Design review: a 75-residue minibinder against a transposase IS200-like domain-containing protein

The target is a transposase IS200-like domain-containing protein from the PVC group, and the sequence given may be a single domain of it.

Target sequence: MKPHPDKPHRLSEIFSYYNPPVYFVTFCTADRKPILSNDSVHQKFCNFSENAIQHGVAIGQYVIMPDHIHCFIRMAPDQTLGTTIRLIKRSLSAAITDPLPHWQPGFFDHLLRHSESYSEKWNYVKNNPVCDGLVRNPDDWPYQGQITEIRY

Starting binder sequence: MIEEVKEKFIENVDELVEDVIKKGYKTEEELMQAFDIFVEKFLEKHGFKDLSFKVQDQIEPELFEIFLKRLEEKQ

Predicted starting complex, target first:
């Protein structure tokens, strides 16, 4: 089934047809300021990410660390990672009361190859709060989750 | 629709300019990020929140130039 160019039916149908790659993405605060791990930022991230579905952007599992965010992203062919990350930062900044600048320019990305395990990358990332001594178990970190299931 | 967004931005940009001056923001990063925060609120307030990501990305360079011009005029 081929999606109509004006309006995709569902994200899962688009991704089955196009089979776009998954990106593992990291972006950081300016000067590593610990301004991200709170309920207001988390809520903005979730609201943005749920709305992004209608724009052809699927955000999967994520971890919001105090000074950076890890997430997995899959996009329709007409979307770019640069625009997506810029718009995420913009949305989150509306919930951040700290003085500017909030963000380091740019982001780091890693395209997941066929031979790489999404679950292996996620296992590494989900343990970051434990490795940083913020919690004892990864499931105790409140600023994490999954917006869209990414099937690899 | 793009011309409507630009016209509304021109009507509202002085709020951003005065905030930037009041807070003493001067670096490129500060000005860009202040602009971004303002644009996020502006699009929501005026009913432009449903613009596609691509359309938002297309209009912003011109809006940023308008902001910088107004900022220069007030200093």
């Amino acid at each position: 089934m081929k999606p109509h160019p004006d309006k995709p039916h569902r994200l899962s149908e688009i991704f089955s047809y196009y089979n776009p790659p998954v990106y593992f993405v990291t972006f950081c605060t300016a000067d590593r300021k610990p301004i991200l791990s709170n309920d207001s930022v988390h809520q903005k991230f979730c609201n943005f990410s749920e709305n992004a579905i209608q724009h052809g952007v699927a955000i999967g599992q994520y971890v919001i660390m105090p000074d950076h965010i890890h997430c997995f992203i899959r996009m329709a062919p007409d979307q770019t990672l640069g625009t997506t990350i810029r718009l995420i930062k913009r949305s989150l900044s509306a919930a951040i009361t700290d003085p500017l600048p909030h963000w380091q320019p740019g982001f780091f990305d890693h395209l997941l190859r066929h031979s790489e395990s999404y679950s292996e990358k996620w296992n590494y990332v989900k343990n970051n709060p434990v490795c940083d001594g913020l919690v004892r178990n990864p499931d105790d970190w409140p600023y994490q989750g999954q917006i869209t299931e990414i099937r690899y | 629709m793009i011309e409507e967004v630009k016209e509304k931005f021109i009507e509202n940009v002085d709020e951003l300019v005065e905030d930037v001056i009041k807070k003493g923001y001067k670096t490129e990063e500060e000005l860009m990020q202040a602009f971004d925060i303002f644009v996020e609120k502006f699009l929501e307030k005026h009913g432009f929140k449903d613009l596609s990501f691509k359309v938002q990305d297309q209009i912003e360079p011109e809006l940023f130039e308008i902001f910088l011009k107004r900022l220069e005029e007030k200093q």

The structures and the binding outcomes described here are all computed, not measured, and would need experiments to confirm them.

1. The first variant, Y25N + F53L, changed a loop residue and a helix 3 residue of the binder. It was predicted to destabilize the complex with the target severely, so the starting design stayed the running best. In that design, binder Tyr25 packed against target Leu100 and hydrogen-bonded to its backbone, while binder Phe53 sat among target Phe48, Ala52, His55, Val57 and Leu87. The model gave no reliable placement for either new side chain. Both replacements are smaller and neither is aromatic, which probably left the target's nonpolar surface less well covered, but the pair cannot be separated.

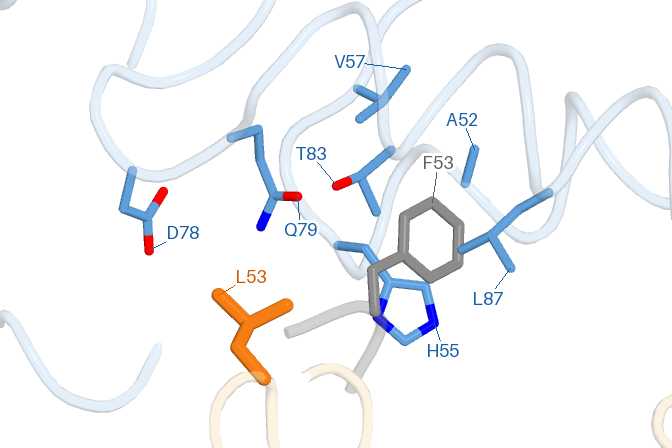
F53L laid onto the earlier design's pose, with the old side chain in gray, the new one in orange and target residues including His55, Val57 and Leu87 in blue. Each close-up shows one of several predicted models, with close polar atoms joined by dashes; the text counts only contacts that most of the models share.

2. The next variant carried the single edit Q56Y, in helix 3 of the binder. It was predicted to be a better binder than the running best, and it took over that role. Gln56 had made a hydrogen bond to target Arg90. Tyr56 gave that up and packed on target Thr83, Arg86 and Leu87 instead. Nearby, binder Phe53 gained contact with target Gln79, while binder Asp57 lost its hydrogen bond and packing to Thr83 and its salt bridge to Arg86. A plausible reading is that the broad aromatic ring, lying over a leucine and the side chain of an arginine, was worth more than the polar contacts lost.

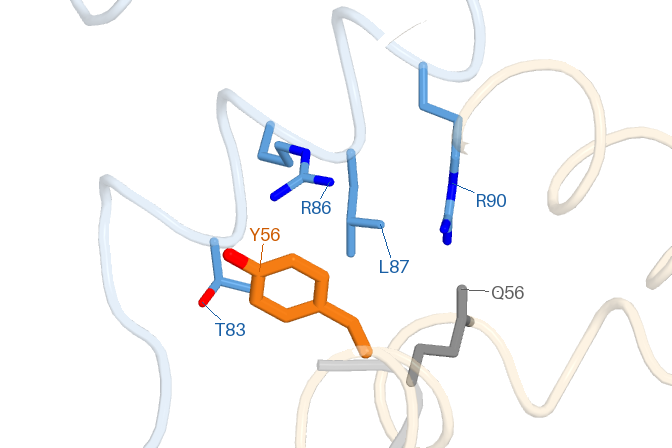
Q56Y, with target Thr83, Arg86, Leu87 and Arg90 drawn.

3. F53E put an acid in place of the helix 3 phenylalanine. The modelled interface with the target was far worse than that of the running best, which was kept. Phe53 had packed on target Phe48, His55, Val57, Gln79 and Leu87. Glu53 kept Gln79, added Thr83 and hydrogen-bonded to the backbone of target Thr80, but it lost the other four. One new hydrogen bond probably could not pay for taking a large nonpolar ring out of a mostly nonpolar pocket and putting a charge there.

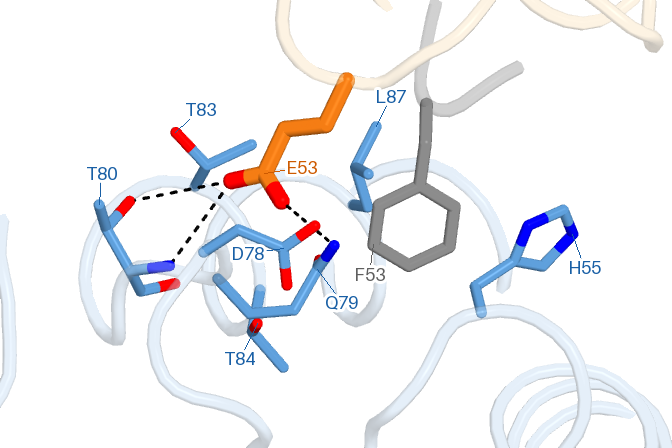
F53E, with target His55, Gln79, Thr80, Thr83 and Leu87 among the residues drawn.

4. Q33M changed a helix 2 residue of the binder. For this variant, association with the target was predicted to be strongly disfavored relative to the running best, which did not change. Gln33 packed on target Leu100, Pro101 and Trp103, and its side chain hydrogen-bonded to the backbone of His102 and Trp103. No trustworthy position was modelled for Met33. Methionine is of similar size but cannot form those hydrogen bonds, and their loss is the likeliest reason for the drop.

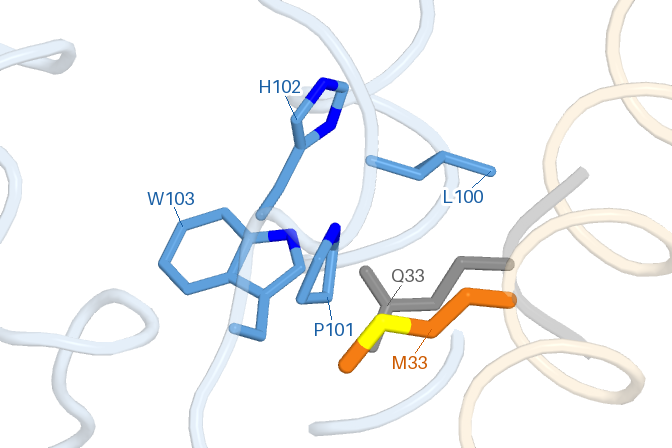
Q33M, with target Leu100, Pro101, His102 and Trp103 drawn.

5. Y25W + I37Q paired the loop tyrosine with a helix 2 isoleucine. The variant seemed, by prediction, to bind the target much less strongly than the running best, which was retained. Tyr25 had been packing on target Leu100, and Ile37 on target Ser93 and Leu100. Neither Trp25 nor Gln37 was placed with any confidence. Putting a polar side chain where Ile37 met Leu100 may have hurt, and the bulkier tryptophan may not have fitted, but nothing here tells the two apart.

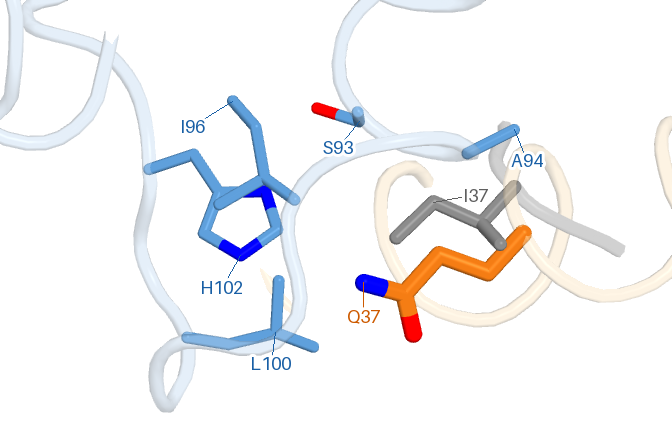
I37Q, with target Ser93, Ala94, Ile96, Leu100 and His102 drawn.

6. Q33R returned to helix 2 with a long, positively charged side chain. It was predicted to destabilize the complex with the target by a large margin, and the running best was unchanged. What stood to be lost was again the packing of Gln33 on target Leu100, Pro101 and Trp103 and its hydrogen bonds to the backbone of His102 and Trp103. Arg33 had no dependable modelled position. Arginine can hydrogen-bond, so polarity alone does not seem to be enough; its greater length and its charge probably suit this spot poorly.

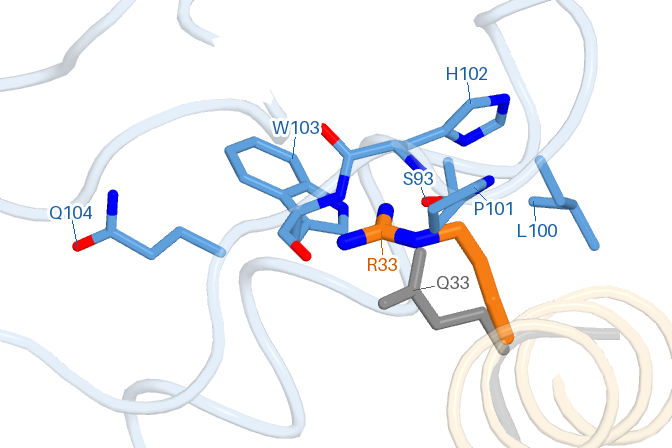
Q33R laid onto the earlier design's pose, with target Leu100, Pro101, His102 and Trp103 among the residues drawn.

7. Q33F + A34L changed two neighbors in helix 2. This was predicted to be a far poorer binder than the running best, which carried on. Gln33 held the same packing and backbone hydrogen bonds to the target's 100–103 loop, whereas Ala34 made only marginal contact with target Leu100. The model could not settle either new side chain. Phenylalanine cannot replace the glutamine's hydrogen bonds, which fits the result, though the larger Leu34 may have added to the damage.

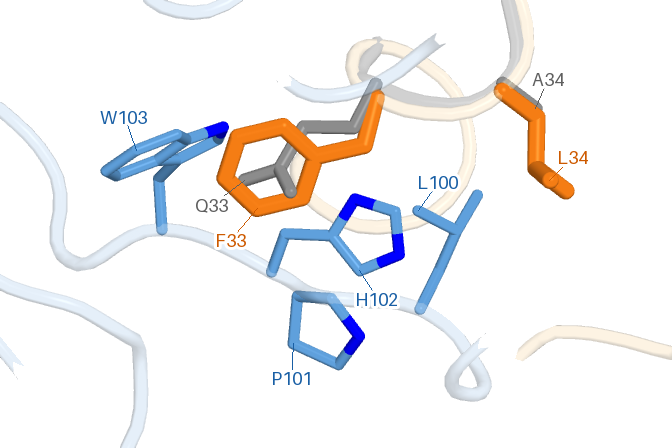
Q33F and A34L laid onto the earlier design's pose, with target Leu100, Pro101, His102 and Trp103 drawn.

8. Q33E + F53D placed one acid in helix 2 and another in helix 3. The predicted interface with the target was much worse than that of the running best, which stayed in place. The edits touched two separate patches: Gln33 against the target's 100–103 loop, and Phe53 against target Phe48, His55, Val57, Gln79 and Leu87. Neither acid had a firm modelled pose. The small, charged Asp53 is a poor substitute for a ring in a nonpolar pocket, as Glu53 had been, but the share owed to Glu33 is unknown.

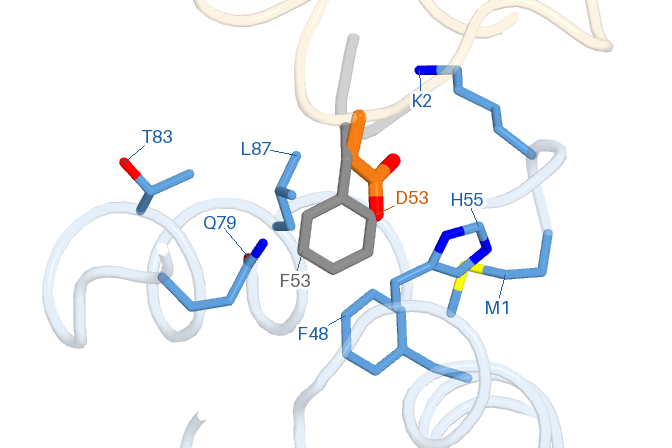
F53D, with target Phe48, His55, Gln79, Thr83 and Leu87 among the residues drawn.

9. D57Y changed an acid in helix 3 to an aromatic residue. Association with the target was predicted to be about on par with the running best, and the edit was not carried forward. In the running best, Asp57 only grazed target Thr83. Tyr57 packed on target Gln79 and Thr83 and hydrogen-bonded to Gln79, and binder Lys41 picked up contact with target Ala94. These added contacts did not bring a predicted gain, and the contacts themselves do not show why.

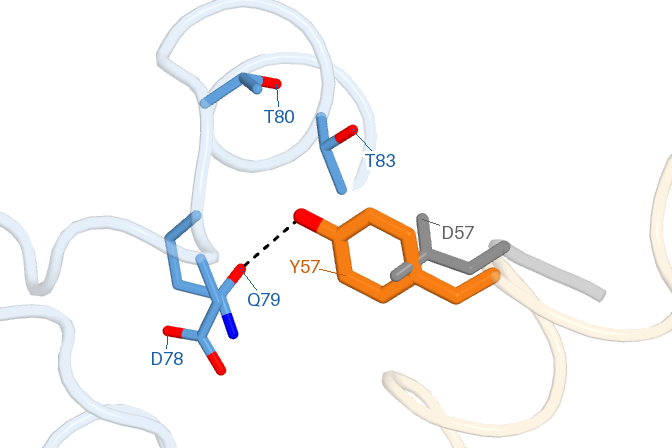
D57Y, with target Asp78, Gln79, Thr80 and Thr83 drawn.

10. F53Y + Y56F exchanged the two aromatic residues of helix 3, one for the other. The variant seemed, by prediction, to bind the target about as strongly as the running best, which was kept. Tyr53 held on to target His55, Gln79 and Leu87 but lost Phe48 and Val57. Phe56 packed on target Thr83, Arg86 and Leu87, just as Tyr56 had. Both positions stayed aromatic, which may be why little changed, although a small loss at one could be hiding a small gain at the other.

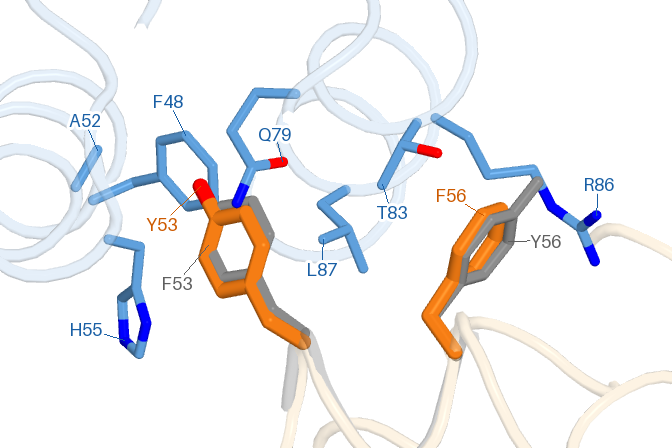
F53Y and Y56F, with target Phe48, His55, Gln79, Thr83, Arg86 and Leu87 among the residues drawn.

11. V5I + E60D combined a helix 1 edit with a shortened acid in helix 3. The pair was predicted to stabilize the complex with the target, and this variant became the running best. Residue 5 had no lasting contact with the target before or after. Asp60 kept the salt bridges that Glu60 had made to target Arg86 and Arg90, while binder Ile37 lost its packing on target Leu100. The contacts therefore do not explain the improvement, and it cannot be assigned to either edit.

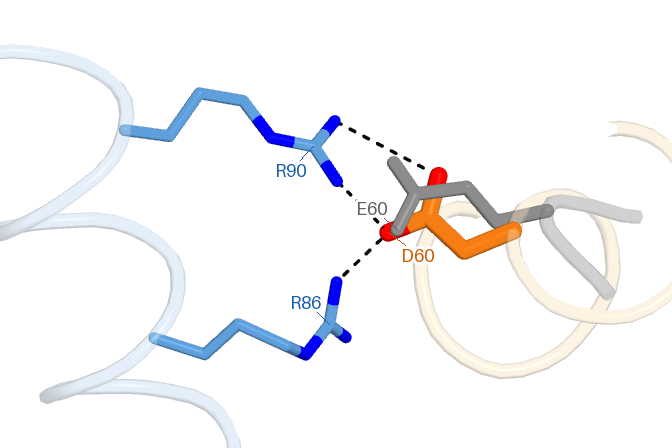
E60D, with target Arg86 and Arg90 drawn.

12. E30Q neutralized an acid in helix 2. It was predicted to be on par with the running best as a binder, and the running best stayed as it was. Glu30 had packed on target Leu100. Gln30 kept that packing and added a hydrogen bond to the Leu100 backbone, while binder Glu29 gained contact with target Pro101 and Ile37 regained Leu100. An uncharged side chain evidently fits beside this loop, but the extra contacts gave no clear predicted benefit.

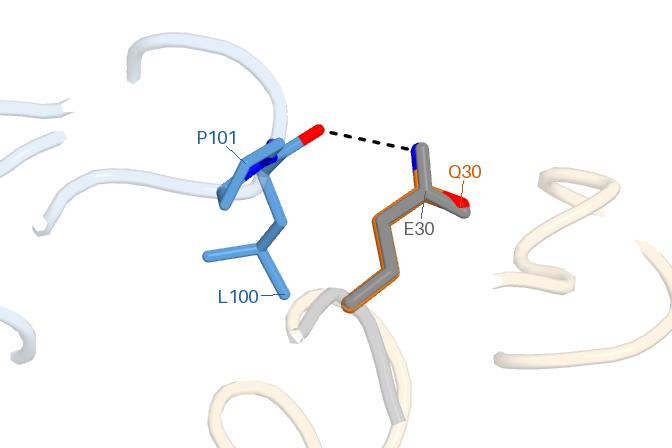
E30Q, with target Leu100 and Pro101 drawn.

13. Q33F + D50G joined a helix 2 edit to one in a binder loop. The modelled interface with the target came out far worse than that of the running best, which was retained. Gln33 still packed on target Leu100, Pro101 and Trp103 and hydrogen-bonded to the backbone of His102 and Trp103; Asp50 lay only at the fringe of target Asn51, Gln54 and His55. Neither replacement was confidently placed. Loss of the glutamine's hydrogen bonds is again a likely cause, though glycine may also have loosened the loop.

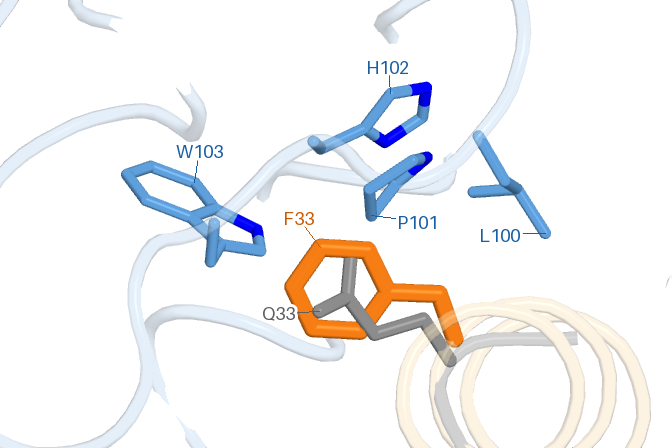
Q33F laid onto the earlier design's pose, with target Leu100, Pro101, His102 and Trp103 drawn.

14. E29K reversed a charge in helix 2. Association with the target was predicted to be heavily disfavored relative to the running best, which remained. Glu29 had packed on target Pro105 and made no other listed contact. Lys29 had no reliable modelled position. Losing one contact with a proline does not account for so large a drop, so the cause is open, with the reversed charge as one possibility.

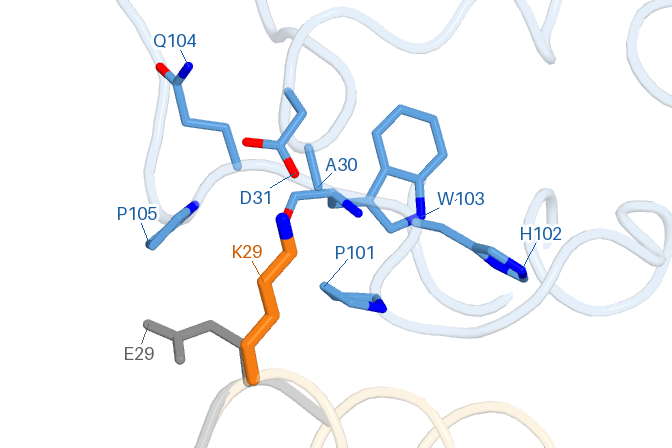
E29K laid onto the earlier design's pose, with target Pro101, His102, Trp103 and Pro105 among the residues drawn.

15. E30Q + E40Y changed two acids in helix 2. The variant seemed, by prediction, to bind the target more strongly than the running best, and it replaced it. Gln30 packed on target Leu100 and Pro101 and hydrogen-bonded to the Leu100 backbone. Glu40 had packed on target Arg90 and Ser91; Tyr40 kept both, added Ala94 and hydrogen-bonded to target Lys44. Ile37 regained Leu100 and Asp60 packed on Arg86, while Val39 lost Arg90. Since E30Q alone had made little difference on the same background, Tyr40 probably supplied much of the gain, perhaps through its larger contact surface, but E40Y was not tested alone.

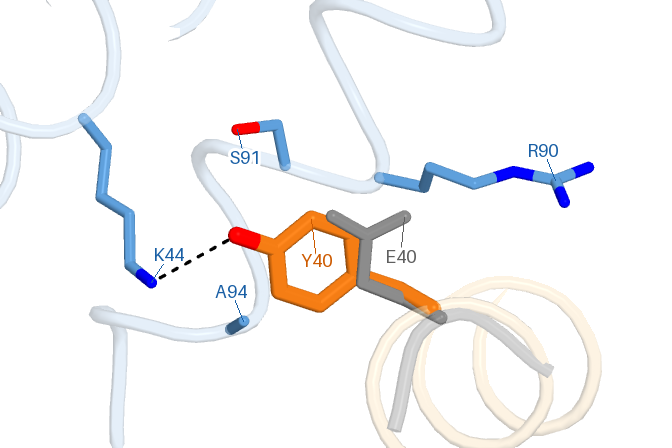
E40Y, with target Lys44, Arg90, Ser91 and Ala94 drawn.

16. D57P put a proline into helix 3. It was predicted to destabilize the complex with the target, and the running best was kept. Asp57 had packed on target Thr83 and hydrogen-bonded to it; Pro57 made no lasting contact. Binder Lys54 also lost target Asp78 and Asp60 lost its packing on Arg86, while Val39 gained Arg90 and Tyr56 gained Thr83 and a hydrogen bond to Arg86. Proline fits poorly within a helix, which is a likely reason, since tyrosine had been tolerated here.

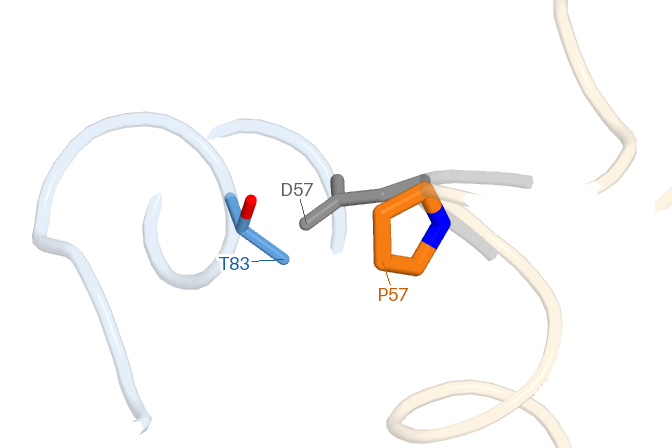
D57P, with target Thr83 drawn.

17. F35H + K54R combined an edit in helix 2 with one in helix 3. This was predicted to be a poorer binder than the running best, which was not replaced. Phe35 had only brushed target Arg86, and His35 made no steady contact. Arg54 formed a salt bridge with target Asp78, where Lys54 had only packed. Binder Asp50 gained a hydrogen bond to target Asn51, and Phe53 gained Gln79 and Thr83. The contacts at the target look no poorer overall, so they do not explain the result, and neither edit can be singled out.

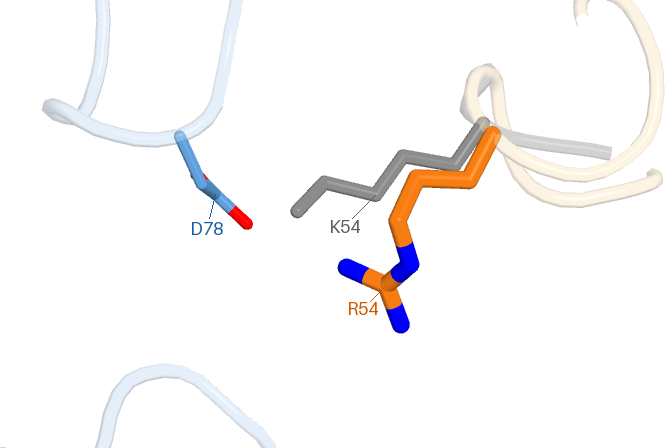
K54R, with target Asp78 drawn.

The overall best is therefore the variant reached with E30Q + E40Y. It differs from the starting design by V5I, E30Q, E40Y, Q56Y and E60D, and is predicted to be a far better binder, with a confidently modelled interface.

Final binder sequence: MIEEIKEKFIENVDELVEDVIKKGYKTEEQLMQAFDIFVYKFLEKHGFKDLSFKVYDQIDPELFEIFLKRLEEKQ

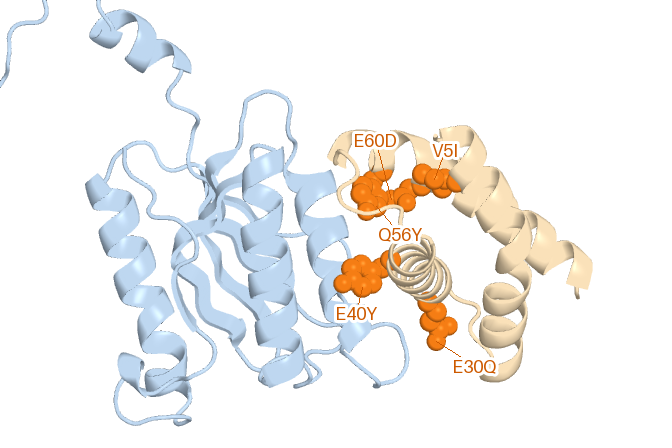
The whole final complex, with the target in pale blue, the binder in pale orange and the side chains that differ from the start as orange spheres.

What the predictions say this target wants is a binder that meets three neighboring surfaces. At the loop from Leu100 to Trp103, they favor glutamine at binder position 33, where it combines packing with hydrogen bonds to the target's backbone. Methionine and arginine were each far worse alone, and phenylalanine and glutamate were far worse in company. Beside it, position 30 accepts glutamate or glutamine. Tyr25 and Ile37 also pack on Leu100 and look worth keeping, though they were only changed alongside other edits.

At the pocket formed by target Phe48, Ala52, His55, Val57 and Leu87, the predictions favor a large aromatic side chain at position 53. Glutamate was far worse there, and the variants with aspartate or leucine were too, while tyrosine held up when paired with Y56F. Position 56 also favors an aromatic ring, over target Leu87 and its neighbors.

Along the helix bearing target Arg86 and Arg90, acids suit positions 36 and 60. Asp36 was never varied, and the benefit of aspartate over glutamate at 60 is uncertain because V5I came with it. Tyrosine at position 40 looks favorable, reaching Lys44 and Ala94 as well, though it was only tried with E30Q.

The predictions advise against lysine at position 29 and proline at 57, where aspartate and tyrosine fared about equally. They also give no support for F35H with K54R. More broadly, added contacts did not reliably bring a predicted gain, so a new hydrogen bond or salt bridge is weak grounds for giving up a well-packed ring or the glutamine at position 33.